Target, a Mov34/MPN/PAD-1 family protein from Alicyclobacillus: MWSKSTRTEFLSSMLVLRLVEQAEAALPNECVGFIVRKGPRCFILPLPALATPSRVYVHPDVLLDAAMALDCGGVELVATYHSHPDGTAEPSSNDNLFSAWSYTHVLLYRSAGQWATQIYAWSSSVAATSDS

Starting design, a 91-residue minibinder: SRRRRRRRKKKLLRELLKKLKELAKKSDDPEEYDEAIEALEKLIEAIGTDDDVEAFERFMMAYWKLAEQGSPALAEVGKNVMMIFFADDDQ

Here is the predicted structure of the unmutated complex.
Amino acid sequence: MWSKSTRTEFLSSMLVLRLVEQAEAALPNECVGFIVRKGPRCFILPLPALATPSRVYVHPDVLLDAAMALDCGGVELVATYHSHPDGTAEPSSNDNLFSAWSYTHVLLYRSAGQWATQIYAWSSSVAATSDS
Amino acid sequence: SRRRRRRRKKKLLRELLKKLKELAKKSDDPEEYDEAIEALEKLIEAIGTDDDVEAFERFMMAYWKLAEQGSPALAEVGKNVMMIFFADDDQ
């Protein structure tokens, strides 16, 4: 289950700028990708997707190819991300295979012409201890 | 050595640049490829420097715009850039 998280240590201002840059370039459509870490460096891996202003779909072969490249290169998958240009601040439970690859998801959502970020964490353990 | 691995990375990326340029020539709108071609050239130059990650990010952003066209050959370019860039050549 996804719940809001206040753990933002990986989400530097430079990383947010890159995420916003991709989200702006994709307008009016959603964008998607992985946040990854190799050694001390955390950065984005934008992914190709079929997208509309309210939906994004990443072909499973793309997800597998990206995951294999990360694994072969010793690159950590830190989080998945995508954008909501329509301003919805919560992840959809709809059909999003890409978000299943990580326990952490970064949602960018657009409100009044500005972007905001919300980090969601997945808990597979007892939910009562992870509510905050 | 690191120097040999970096030369191999650059060589492999130059082969992908050639493929990307050939895809552009076959396209109905070759100018749509200009941003991705320039970004790949910058990535090749940045290999082994502190700028390589930013150059990679910029290439992948330009690449996904093209990948919306659904070409298998174009999808292969993106896959191979990831594989080459992520290969370990540093301490």

The site centres on a largely hydrophobic stretch of the target, from Phe43 to Pro48, and a neighbouring helix bearing Ala66, Ala69 and Leu70. Arg18, Glu21, Lys38, Arg41 and Asp65 add charge around it. The binder meets this surface with helices 3 and 4. All structures and binding effects here are predictions from modelled interfaces, not measurements.

In the E57K mutant, the predicted bond with the target is far weaker than in the starting design. The binder's Glu57, on helix 3, forms a salt bridge with target Arg18 and a hydrogen bond to the backbone of Ile44. The mutant has no reliable pose, plausibly because lysine sets a positive charge against that arginine.

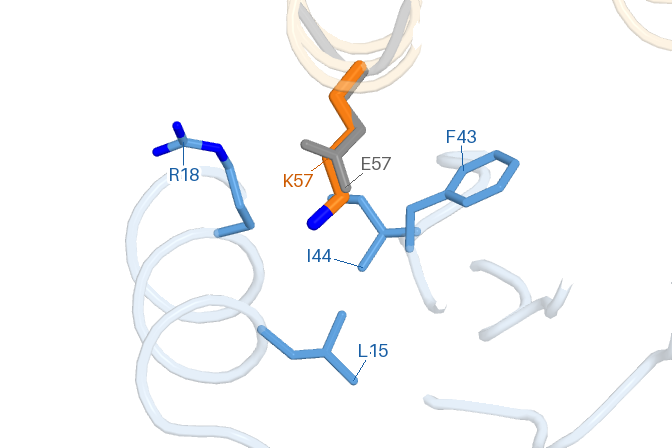
E57K laid onto the earlier pose near target Arg18, Phe43 and Ile44, with the old side chain gray, the new one orange and target residues blue. In every panel, a dashed line is a polar contact in that particular model; the text follows the consensus of the predictions, so the two can differ.

Introduced together, Q69R, M83L and I84A leave the predicted affinity about the same. Binder positions 69 and 84 have no lasting target contact before or after, and leucine at 83, on helix 4, rests against target Ala69 and Cys72 as methionine does. The starting design remains the current lead.

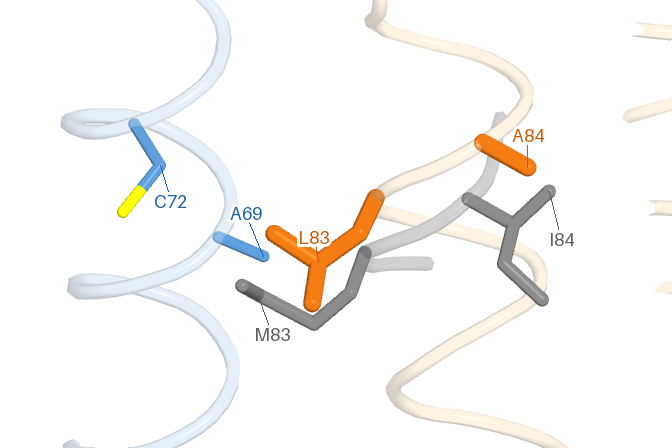
M83L and I84A, with target Ala69 and Cys72.

The computed affinity of the D50E, F56W, F86I mutant comes out far behind the current lead. In the lead, loop residue Asp50 only grazes target Arg41, but Phe56 lies on target Phe43 and Leu45, and Phe86 nestles among Phe43, Leu45, Ala69, Leu70 and Val75. Reshaping both aromatics may spoil this fit, though the mutant yields no dependable pose to check.

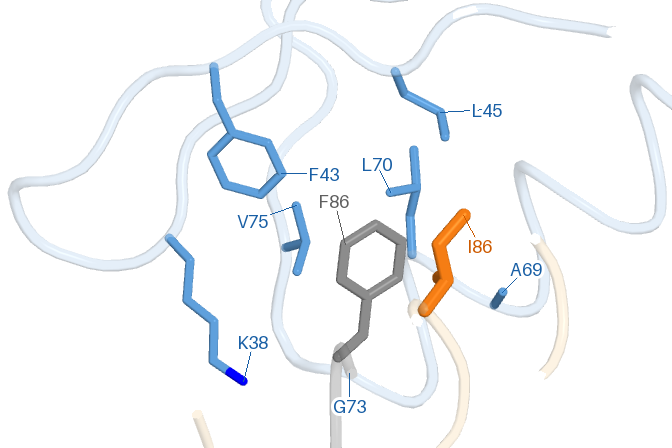
F86I among target Phe43, Leu45, Ala69, Leu70 and Val75.

Carrying D52E, E57W and F86W, the design is predicted to bind much more weakly than the current lead. The mutations lengthen the binder's link to target Arg41, remove a salt bridge to Arg18 and put a larger ring in the hydrophobic pocket. No convincing complex forms, and the blame cannot be divided.

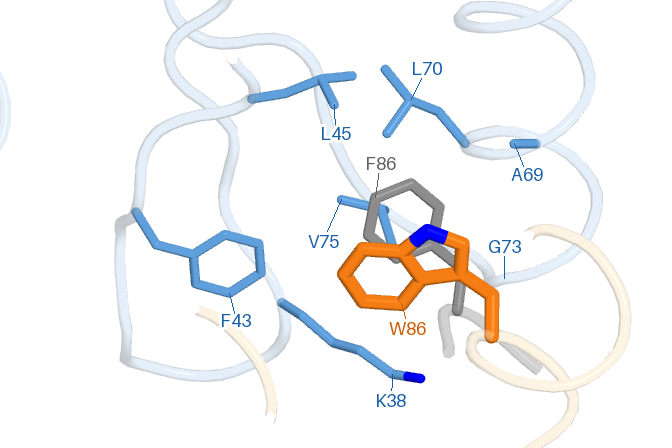
F86W with target Phe43, Leu45, Ala69, Leu70 and Val75.

Summary for F86M: a neutral change in predicted binding, not carried forward. Methionine gives up target Leu45 but keeps Phe43, Ala69, Leu70, Val75 and a backbone hydrogen bond to Lys38. Its flexible, nonpolar chain seems able to fill much of the ring's space.

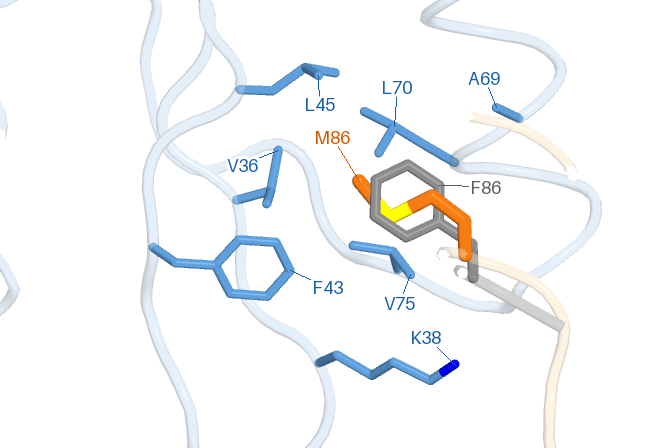
F86M with target Lys38, Phe43, Leu45, Ala69, Leu70 and Val75.

In the E68T, M83L, D88P mutant, the modelled bond with the target is stronger, and this becomes the current lead. The binder's Thr68, on helix 3, brushes target Leu50 as well as Ala49, and loop residue Pro88 brushes Gly73 as well as Lys38. Leu83 keeps methionine's contacts. These small shifts do not explain the gain. Proline may stiffen the loop, but no mutation can be credited individually.

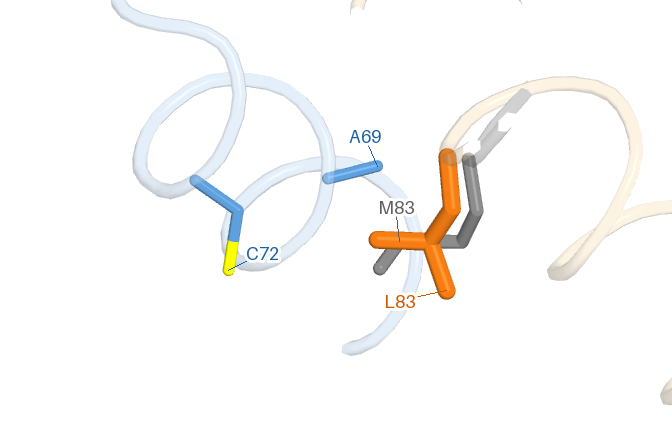
M83L against target Ala69 and Cys72.

Introduced into the new lead, E57D, R58H and P88S severely compromise the predicted affinity, leaving no trustworthy pose. Aspartate keeps the charge at binder position 57 but may be too short to engage both Arg18 and Ile44 on the target. Histidine is unlikely to reproduce Arg58's salt bridge to target Glu21, and serine removes the loop's proline. Any of these could contribute.

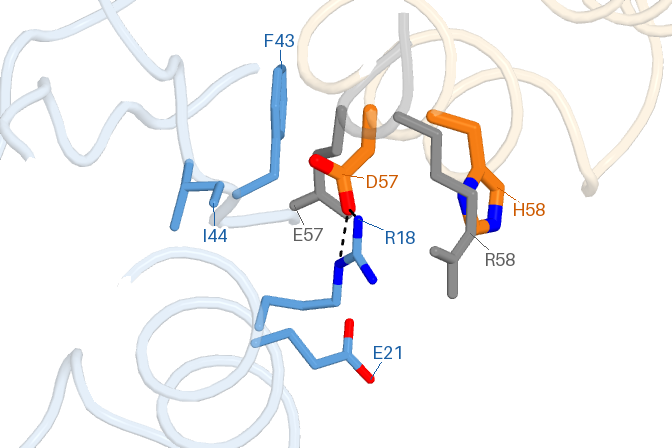
E57D and R58H near target Arg18, Glu21, Phe43 and Ile44.

The predicted affinity of the D52S mutant comes out even with the current lead, which stays. The binder's Asp52, on helix 3, pairs with target Arg41, whereas serine makes no persistent contact. This salt bridge appears dispensable, perhaps because water competes well for both charges.

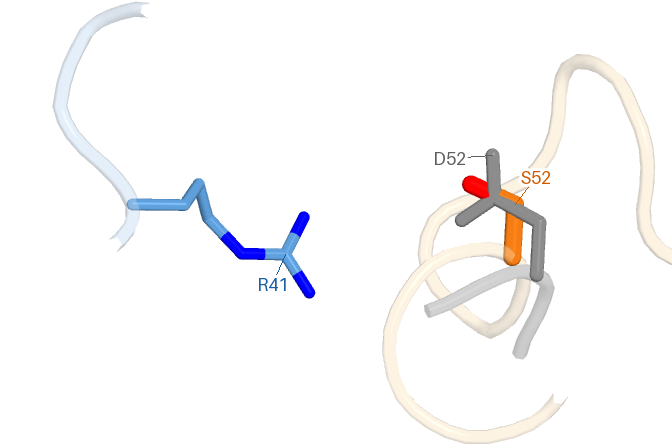
D52S beside target Arg41.

Carrying K79R, L83N and F86I, the design is expected to be a far weaker binder than the current lead. Arg79 lies against target Asp65 just as lysine does. Polar Asn83, however, loses target Cys72 and scarcely reaches Ala69. Ile86 keeps Ala69 and Leu70 but loses Phe43, Leu45 and Val75. Thinner hydrophobic packing along helix 4 is the likely cause, though neither position is tested alone here.

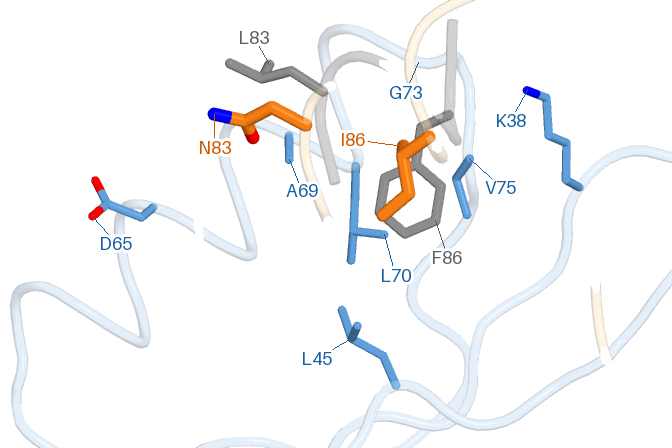
F86I and L83N with target Leu45, Ala69, Leu70 and Val75.

Summary for E57R, K79R and F86L: a large predicted setback, with no settled pose. Arginine at binder position 57 would face target Arg18, the same charge conflict suspected for lysine. That could suffice, so little can be concluded about Arg79 or about leucine in the pocket.

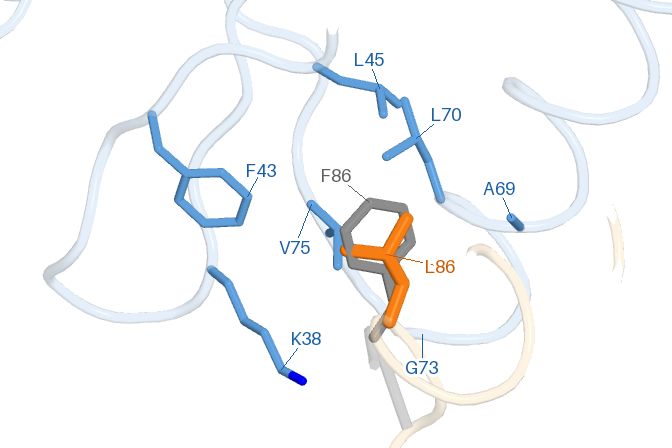
F86L among target Phe43, Leu45, Ala69, Leu70 and Val75.

In the L83I mutant, the computed bond with the target is about as strong as in the current lead, and leucine is retained. Isoleucine keeps target Ala69 and lets go of Cys72. This binder position seems to accept several nonpolar shapes, with the Cys72 contact optional.

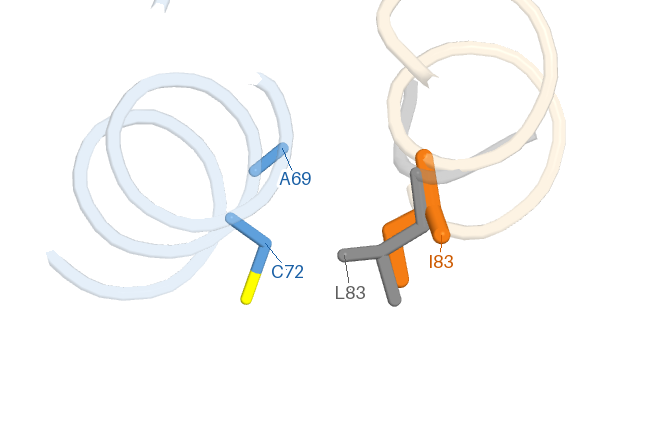
L83I beside target Ala69 and Cys72.

Introduced into the binder, D50R, E57R and R58I give a greatly reduced predicted affinity and no credible pose. The new arginines would sit near target Arg41 and Arg18, while isoleucine cannot form a salt bridge with Glu21. Lost charge complementarity is a reasonable reading.

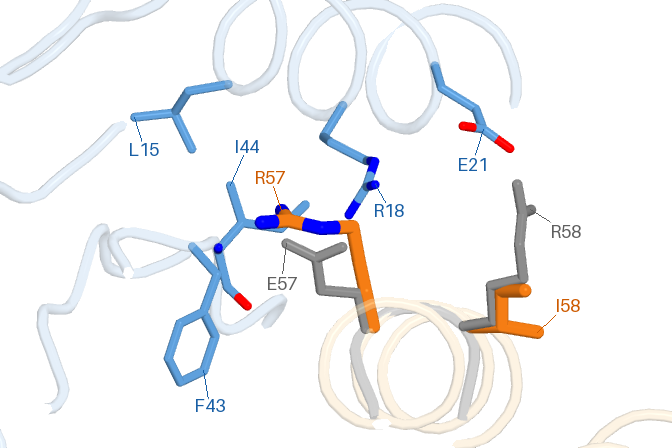
E57R and R58I laid onto the earlier pose near target Arg18, Glu21, Phe43 and Ile44.

The modelled affinity of the A67L, Q69H, F86N mutant falls far behind the current lead. In the lead, Ala67 just reaches target Pro48 and Gln69 has no stable contact. Replacing Phe86 with a small polar amide in a hydrophobic pocket is the main suspect, but with no reliable pose, crowding by Leu67 cannot be excluded.

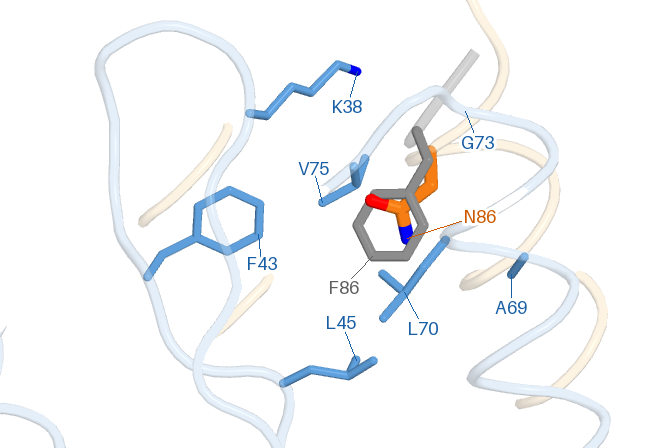
F86N among target Phe43, Leu45, Ala69, Leu70 and Val75.

Carrying W64Q, the design is predicted to be a stronger binder, and it becomes the current lead. The binder's Trp64, on helix 3, lies against target Ala26, Leu47 and Pro48. Glutamine trades Ala26 for Pro46 and keeps the other two, while neighbouring Tyr63 settles on Pro48. The slimmer side chain may let the helix sit more comfortably along this loop.

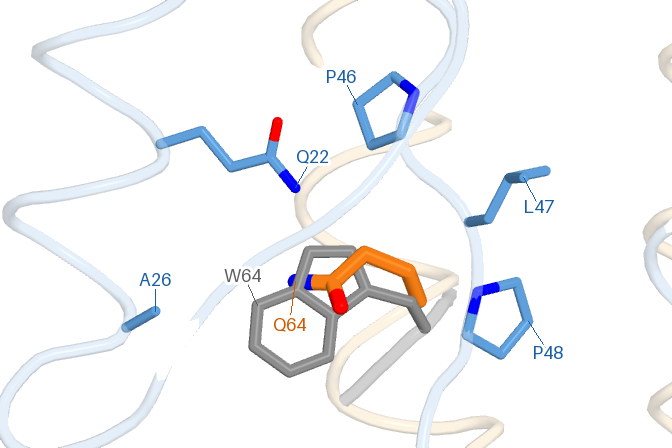
W64Q with target Ala26, Pro46, Leu47 and Pro48.

Summary for F86M in this background: no real change in predicted affinity, so phenylalanine stays. Methionine again loses target Leu45 while holding Phe43, Ala69, Leu70 and Val75. Small shifts elsewhere, including binder Met82 reaching target Asp65 and Leu83 leaving Cys72, bring no net benefit.

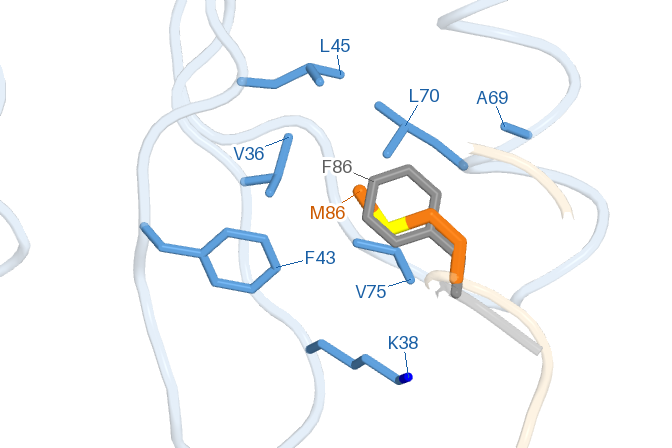
F86M with target Phe43, Leu45, Ala69, Leu70 and Val75.

In the E57Y, M60F, Q64W mutant, the predicted bond with the target is weaker than in the current lead. Tyr57 hydrogen-bonds to target Glu21 and the backbone of Arg18, but gives up the Arg18 salt bridge and the Ile44 hydrogen bond. Phe60 covers target Leu45 and Pro46 as methionine does. Trp64 returns to Ala26, and binder Tyr63 slips off Pro48. Undoing W64Q probably contributes, so the cost of tyrosine itself is unclear.

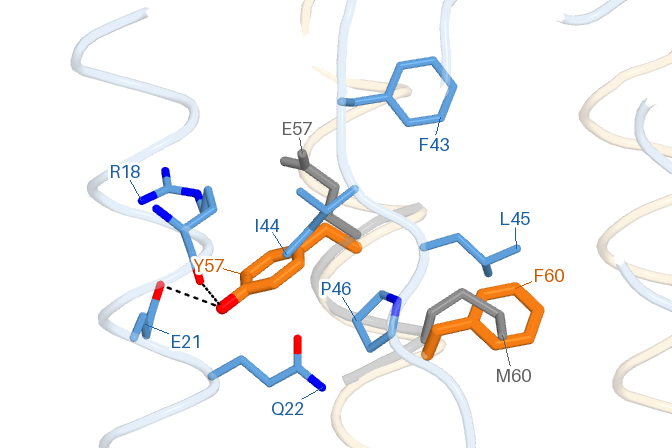
E57Y and M60F with target Arg18, Glu21, Ile44, Leu45 and Pro46.

The best design overall carries W64Q, E68T, M83L and D88P. It has a confidently modelled interface and is predicted to bind far better than the starting design.

Final sequence: SRRRRRRRKKKLLRELLKKLKELAKKSDDPEEYDEAIEALEKLIEAIGTDDDVEAFERFMMAYQKLATQGSPALAEVGKNVMLIFFAPDDQ

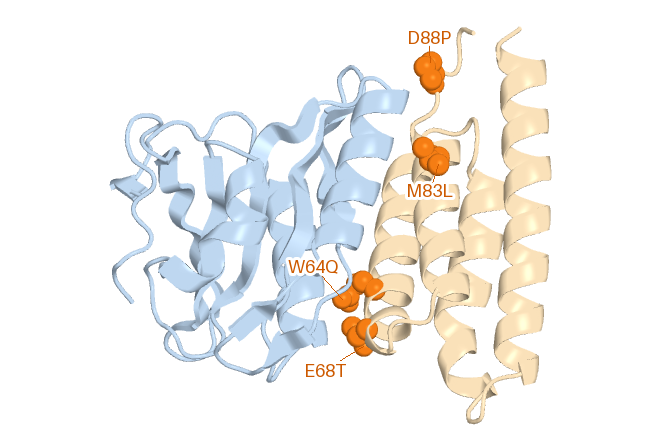
The final complex, with the target pale blue, the binder pale orange and side chains that differ from the start as orange spheres.

For this target, the predictions favor glutamate at binder position 57, where it pairs with target Arg18 and reaches the Ile44 backbone. Every mutant that replaces it fares worse, although only lysine is tested alone. They also favor phenylalanine or methionine at binder position 86, filling the pocket of target Phe43, Ala69, Leu70 and Val75. Binder Phe56 and Met60 cover the adjoining hydrophobic strand, and Arg58 pairs with target Glu21, but none is tested in isolation.

Along the target's Pro46 to Pro48 stretch, glutamine at binder position 64 is preferred to tryptophan. Position 83 accepts leucine, isoleucine or methionine against target Ala69, and Thr68 and Pro88 are supported only as a set with Leu83. The salt bridge to target Arg41 appears optional. The predictions argue most clearly against positive charge at position 57 and, on the evidence of combined mutations only, against polar residues at 83 or 86 and branched or oversized ones at 86.